Minibinder design against the mycofactocin system protein MftB

A tyrosine on a strand is the most distinctive residue of this site on MftB, a mycofactocin system protein from an unclassified Sanguibacter. Aliphatic side chains lie near it, along with polar and charged ones. All structures and effects described here are computed, not measured.

Target sequence: MSYVLNPSLEIVEAEGGGIALDKKSGAYLQLNPLGFTVLQAMIDGRSLAEIHDDLVQEFPEQAGRIGADLDALEQDLLARSVVKKARR

Starting 91-residue binder: MNREEKLKLLLNVAENALKSGGKQTPIGGYYPDTPEEAKAAVKALIVILKKYGDIEMVRAVKERVKKSSIKDEYRKIFLEYLDEYERELLQ

The predicted pose of the binder on its target:
């Protein structure tokens, strides 16, 4: 599964993470450093399974929450129209 | 983007920040209705103001915040941060 950034969105890097800003509506989503990294990986074509495995290897003490956190982030990004799924 | 479009964008961003609309990201973040969420919201607003706004637009956003119905504690937090940014621009 891959994702593309919606055209009205701009990613604004900030200290401690980033902001996904919808320039048409002014809606935005704050992202901490890991959430910002995950968004970039998603729009670069990485699957959530690959991202999950990388995060578990890097942060093993948080392994029990990473799957749910990624699912919640994906749901937020889709619901806020920050990204959309690549279709067949 | 012309000046009118920038001002409209910034006022919409301010409306969204005032709603405490930030969700906790799955790796960490802020919950609605806490002082930390209010600080995160106005910091995000200021990041966006730095990219698109000038001092007159900062003043317009401050006026909107003053008229908001959010809790007094959070309104004070917003205004303290916006006042500081306005002072930076006057230097």
């Amino acid at each position: 599964m891959s994702y593309v950034l919606n055209p009205s969105l701009e990613i604004v890097e900030a200290e401690g993470g980033g902001i996904a800003l919808d320039k048409k509506s002014g809606a935005y989503l704050q992202l901490n450093p890991l959430g910002f990294t995950v968004l970039q990986a998603m729009i670069d074509g990485r699957s959530l399974a690959e991202i999950h495995d990388d995060l578990v290897q890097e942060f093993p003490e948080q392994a029990g929450r990473i799957g749910a956190d990624l699912d919640a982030l994906e749901q937020d990004l889709l619901a806020r129209s920050v990204v959309k799924k690549a279709r067949r | 983007m012309n000046r009118e479009e920038k001002l409209k964008l910034l006022l919409n961003v301010a409306e969204n920040a005032l709603k405490s609309g930030g969700k906790q990201t799955p790796i960490g973040g802020y919950y609605p209705d806490t002082p930390e969420e209010a600080k995160a919201a106005v910091k995000a607003l200021i990041v966006i103001l730095k990219k698109y706004g000038d001092i007159e637009m900062v003043r317009a956003v401050k006026e909107r915040v003053k008229k908001s119905s959010i809790k007094d504690e959070y309104r004070k937090i917003f205004l303290e941060y916006l006042d500081e940014y306005e002072r930076e621009l006057l230097q």

The binder initially docks through two helices. On helix 1, L9 rests against target L21 and K23, while V13, N16 and A17 gather around target G26 and Y28. On helix 2, A44, V47 and I48 cover target A14, I19, L21, Y28 and Q30, and K51 and Y52 reach target E10. Every mutation is in the binder, and each step is compared with the baseline, the best design up to that point.

In step 1, the A41E variant, modelled in complex with the target, is seemingly a stronger binder. The alanine, on helix 2, only grazes target Y28 and Q30, whereas the glutamate hydrogen bonds to Y28. A longer side chain with an acceptor at its tip probably suits the tyrosine's polar edge. This variant becomes the baseline.

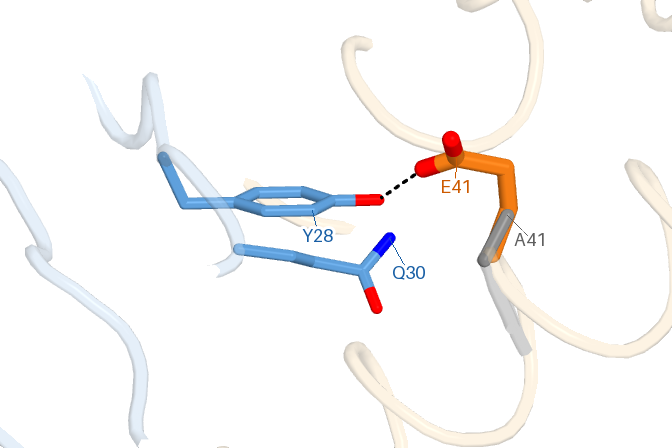
A41E beside target Y28 and Q30, with the old side chain in gray, the new one in orange and target residues in blue. The close-ups each come from a single predicted structure, whose polar contacts are dashed; the text goes by what most predictions agree on, which may be fewer bonds.

Given L18M+K51R in step 2, the model would expect improved binding. Position 18, on helix 1, has no lasting target contact with either residue. R51 keeps the lysine's salt bridge to target E10 but not its packing on E10 and V12. Arginine's broad charged group may pair better with the carboxylate, though the two mutations cannot be separated. Both are carried forward.

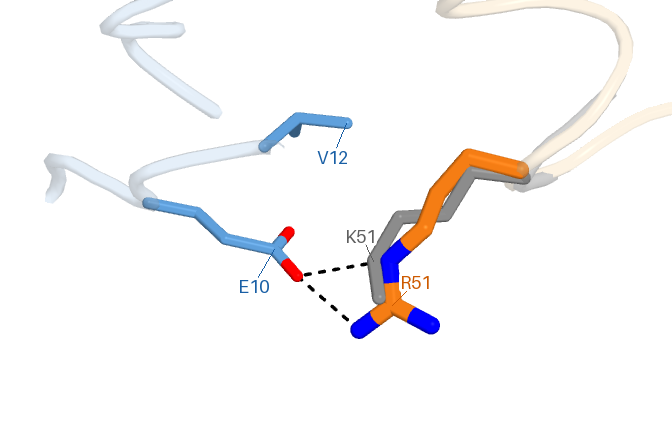
K51R with target E10 and V12.

Introducing L9E+A44F+Y52S in step 3 sharply decreases predicted affinity. The model cannot place the binder reliably, so the new contacts are unknown. A charge replaces the leucine against target L21, a large ring replaces the alanine against Y28 and Q30, and serine is probably too short to reach E10 and L21 as Y52 does. Any of these could contribute, and the baseline stands.

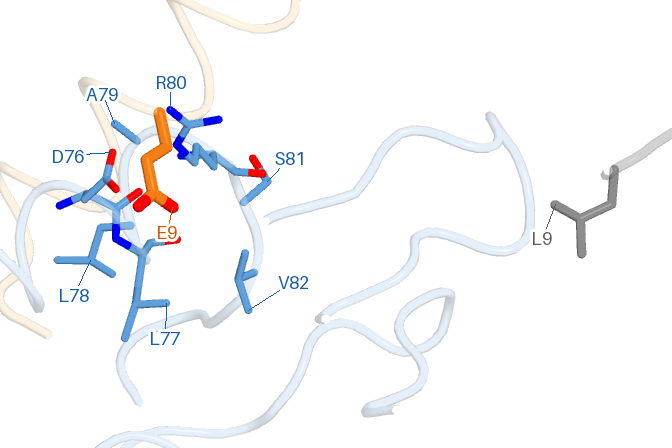
L9E, with the variant laid onto the earlier design's pose and target residues D76 to V82 drawn.

The L9H variant of step 4 is seemingly a far weaker binder in the model and is dropped. This mutation alone leaves no dependable pose. Leucine packs against target L21 and K23, whose long stem is nonpolar, and a flat, polar imidazole is presumably a poor substitute there.

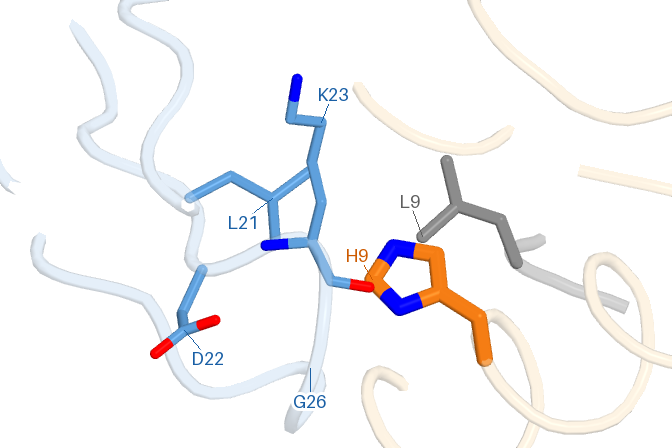
L9H with target L21, D22, K23 and G26.

With L9Q+N16D+R51I+Y52F in step 5, expected binding is greatly diminished, and the baseline stays. The docking is again uncertain. Besides making position 9 polar, the set alters N16, which hydrogen bonds to the backbone of target G26, and removes both the charge and the hydroxyl that engage target E10. No single mutation can be blamed.

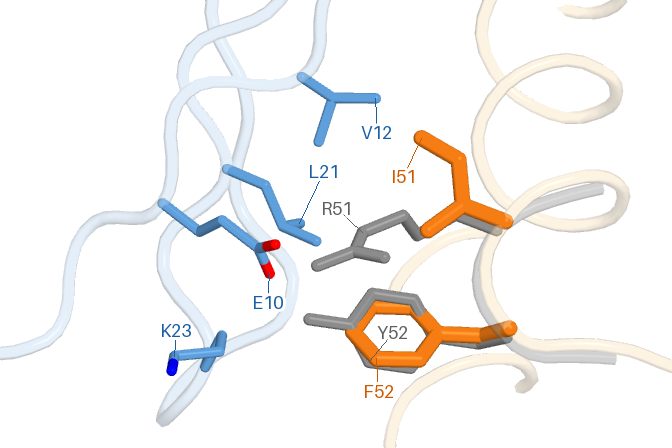
Y52F and R51I, laid onto the earlier design's pose, with target E10, V12, L21 and K23.

In step 6, introducing M1G+N12E lowers predicted affinity, so neither is kept. The N-terminal methionine brushes target K23 and glycine loses that touch, while position 12 on helix 1 skims target S25 and G26 before and after. Such faint contacts do not explain the decline.

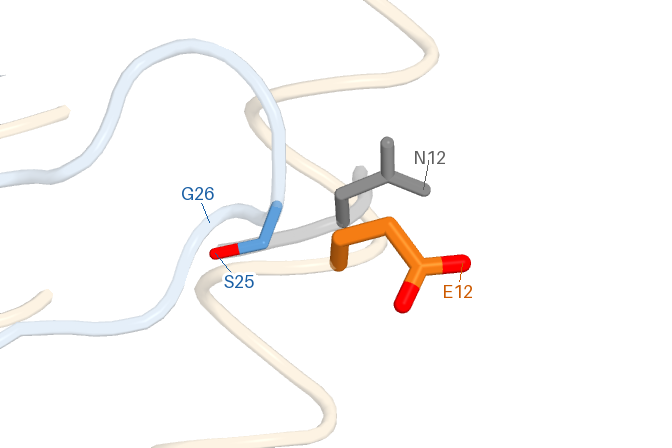
N12E with target S25 and G26.

Step 7 models the L9P variant, which appears to be a much weaker binder and is discarded. No convincing complex forms. Proline lacks leucine's reach toward target L21 and K23, and with no backbone NH it may also distort helix 1.

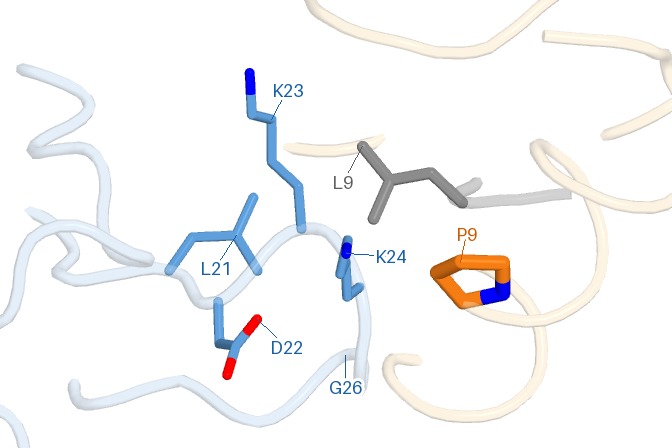
L9P with target L21, D22, K23, K24 and G26.

Given N16Y+I48Y in step 8, the model expects far poorer binding, and the baseline is unchanged. The binder has no settled position. I48 normally sits among target I19, L21 and Y28, where a tyrosine may be too bulky, and a ring at 16 may be unable to reproduce the short hydrogen bond to target G26. Either could be responsible.

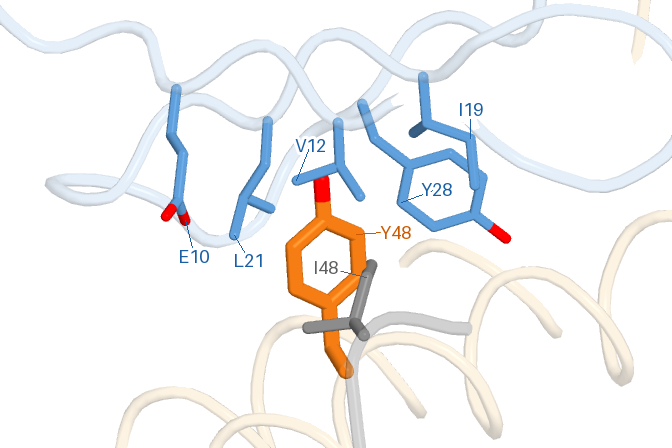
I48Y with target E10, V12, I19, L21 and Y28.

Introducing N12H+N16S+R51N in step 9 reduces computed affinity, and the set is rejected. H12 remains peripheral, near target K24, S25 and G26. S16 preserves the bond to the G26 backbone and packs on target Y28, and E41 gains a backbone hydrogen bond with Y28. N51, however, lies against target V12 with no salt bridge to E10, which is the likeliest cost.

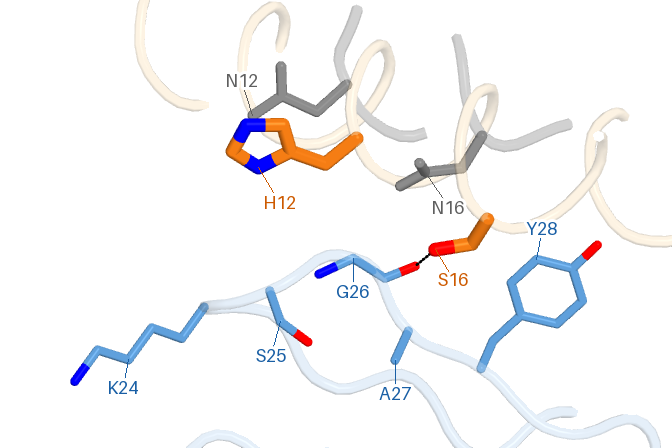
N16S and N12H with target K24 through Y28.

In step 10, the modelled L9Y+A40L+R51Q variant looks a far weaker binder and is set aside. Its pose is too uncertain to read. A40, on helix 2, only grazes target Q30, so suspicion falls more on replacing the leucine against target L21 and K23 and on removing the charge that pairs with E10.

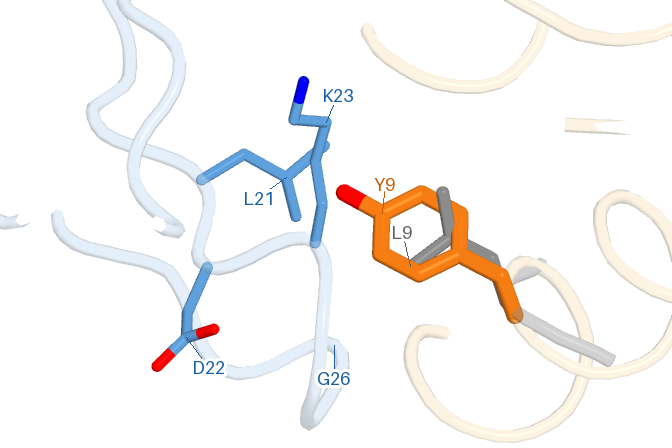
L9Y, laid onto the earlier design's pose, with target L21, D22, K23 and G26.

For L9I+A44I in step 11, expected binding is severely diminished, and the baseline holds. Both mutations are hydrophobic, yet the model finds no trustworthy docking. Isoleucine branches next to the backbone, which could spoil the fit of position 9 against target L21 or crowd Y28 and Q30 at position 44. Shape seems to matter as well as hydrophobicity.

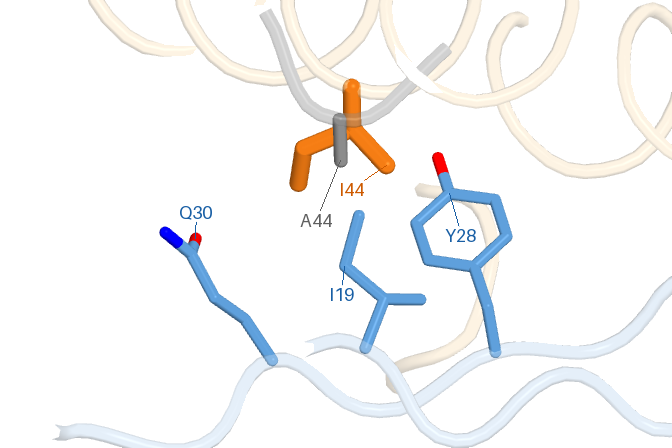
A44I with target I19, Y28 and Q30.

Introducing I48M+R51M in step 12 decreases predicted affinity, and neither is retained. M48 touches target I19, L21 and Y28 just as isoleucine does, while M51 trades the E10 salt bridge for packing on V12. As in step 9, the lost charge pair is a plausible cause, although methionine's flexibility at 48 may also cost something.

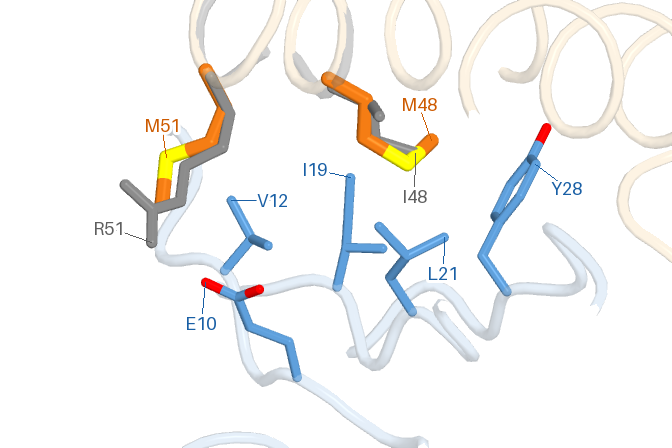
I48M and R51M with target E10, V12, I19, L21 and Y28.

The V13S+A17W variant of step 13 is computed to be a weaker binder and is not adopted. S13 still packs on target Y28 and now hydrogen bonds to the G26 backbone, but W17 loses the alanine's contact with Y28. Helix 1 seems to shift: L9 reaches G26, N12 bonds to the target S25 backbone, and N16 switches its backbone partner from G26 to Y28. I48 also loses target I19. The new hydrogen bonds apparently do not repay the disturbed packing.

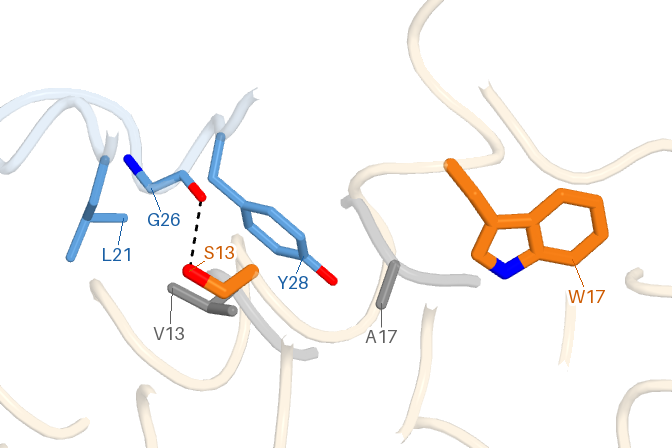
V13S and A17W with target L21, G26 and Y28.

Given E15D+I27E+Y52Q+I55V in step 14, the model would expect better binding. Q52 keeps the hydrogen bond to target E10 while giving up tyrosine's packing on L21. Binder positions 15 (helix 1), 27 (a loop) and 55 (helix 3) have no persistent target contact, so the contacts leave the gain unexplained. All four enter the baseline.

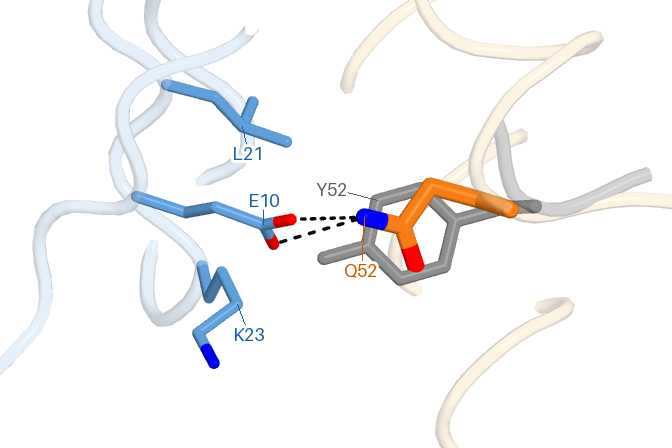
Y52Q with target E10, L21 and K23.

Introducing Y30G+A40L+Q52Y in step 15 increases predicted affinity, and this variant becomes the baseline. The restored Y52 hydrogen bonds to target E10 as glutamine does, and L9 picks up packing on target L21. L40 merely skims target Q30, like alanine, and binder loop position 30 makes no steady contact. Firmer packing at L9 may help, but no one mutation can take the credit.

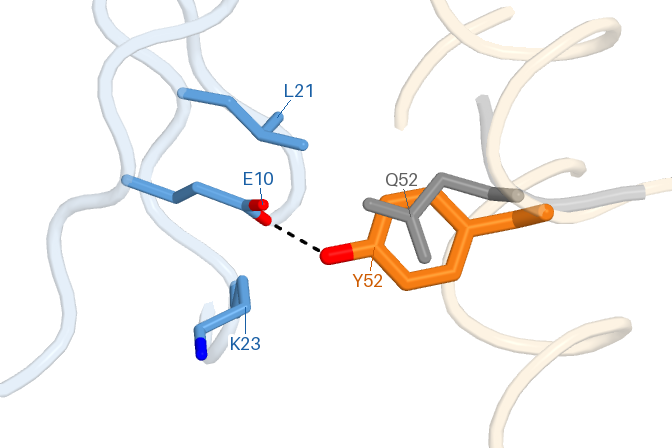
Q52Y with target E10, L21 and K23.

In step 16, the Q24K+L40A variant is seemingly no different as a binder in the model, so the baseline remains. Binder position 24 lies in a loop with no regular target contact, and either side chain at 40 only brushes target Q30.

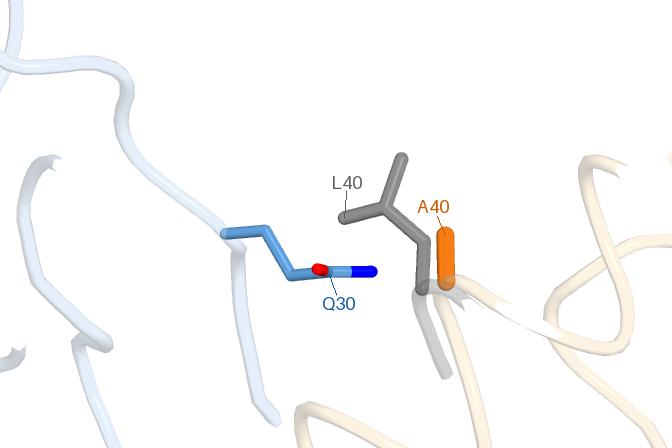
L40A with target Q30.

With P32V+L40A+R64K in step 17, expected binding is essentially unaltered, and the baseline is kept. Binder positions 32 (a loop) and 64 (helix 3) do not engage the target, and A40 again grazes target Q30. Together with step 16, this suggests that the leucine at 40 adds little.

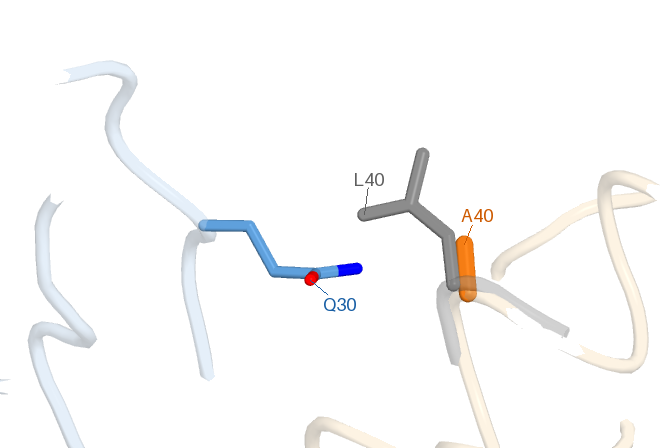
L40A beside target Q30.

Introducing N16D+E41Q+A44I+Y52F in step 18 greatly decreases predicted affinity, and the variant is dropped. D16 packs on target Y28 but loses the G26 bond, plausibly because aspartate has no side-chain donor. Q41 bonds to Y28 but no longer to Q30, and F52 lies against target L21 and K23 with no hydroxyl for E10. I44 extends to target I19 and may displace I48, which loses that contact. L40 now packs on Q30, while R51 leaves V12. The lost hydrogen bonds and the crowding probably share the cost.

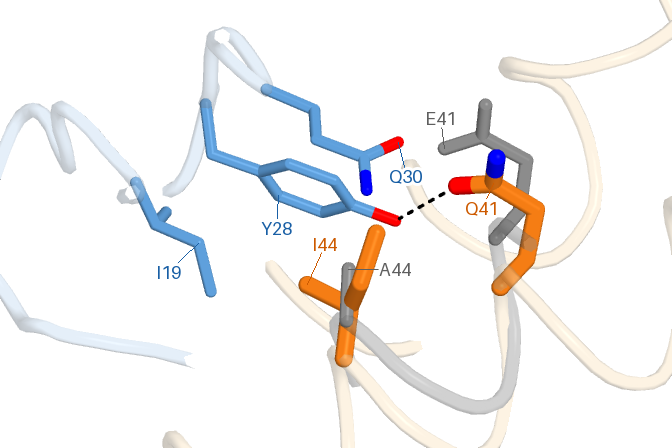
A44I and E41Q with target I19, Y28 and Q30.

The best design is that of step 15, carrying E15D+L18M+I27E+Y30G+A40L+A41E+K51R+I55V. It has a confidently modelled interface and is predicted to bind far better than the start.

Final sequence: MNREEKLKLLLNVADNAMKSGGKQTPEGGGYPDTPEEAKLEVKALIVILKRYGDVEMVRAVKERVKKSSIKDEYRKIFLEYLDEYERELLQ

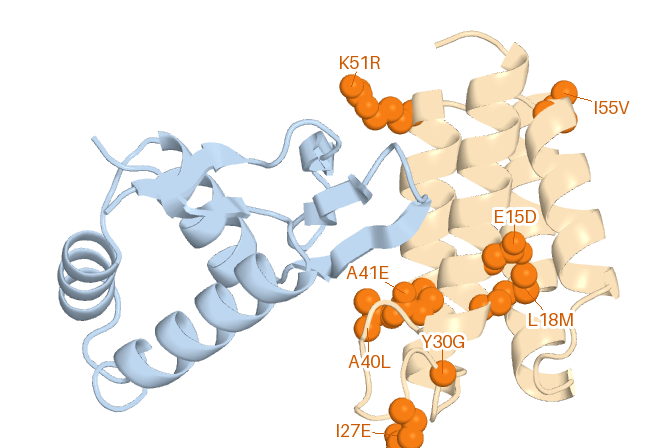
The final complex, with the target in pale blue, the binder in pale orange and side chains that differ from the start as orange spheres.

The predictions favor a snug nonpolar center with polar partners at its edges. Keep L9 against target L21 and K23, since every variant replacing it loses a reliable pose, including histidine and proline on their own. Keep V13, V47 and I48 over the surface formed by target A14, I19, L21, G26 and Y28. Positions 17 and 44 appear to need small side chains beside Y28, and bulk there or an aromatic ring at 48 is best avoided, though these were only tested in combination.

At the edges, the predictions favor glutamate at 41 for target Y28 and Q30, the only gain isolated by a single mutation, and a hydrogen bond donor such as asparagine at 16 for the G26 backbone. Target E10 appears to want a positive charge at 51, preferably arginine, and a donor at 52, either tyrosine or glutamine. Avoid neutral residues at 51 and phenylalanine at 52. Position 40 seems to accept alanine or leucine equally.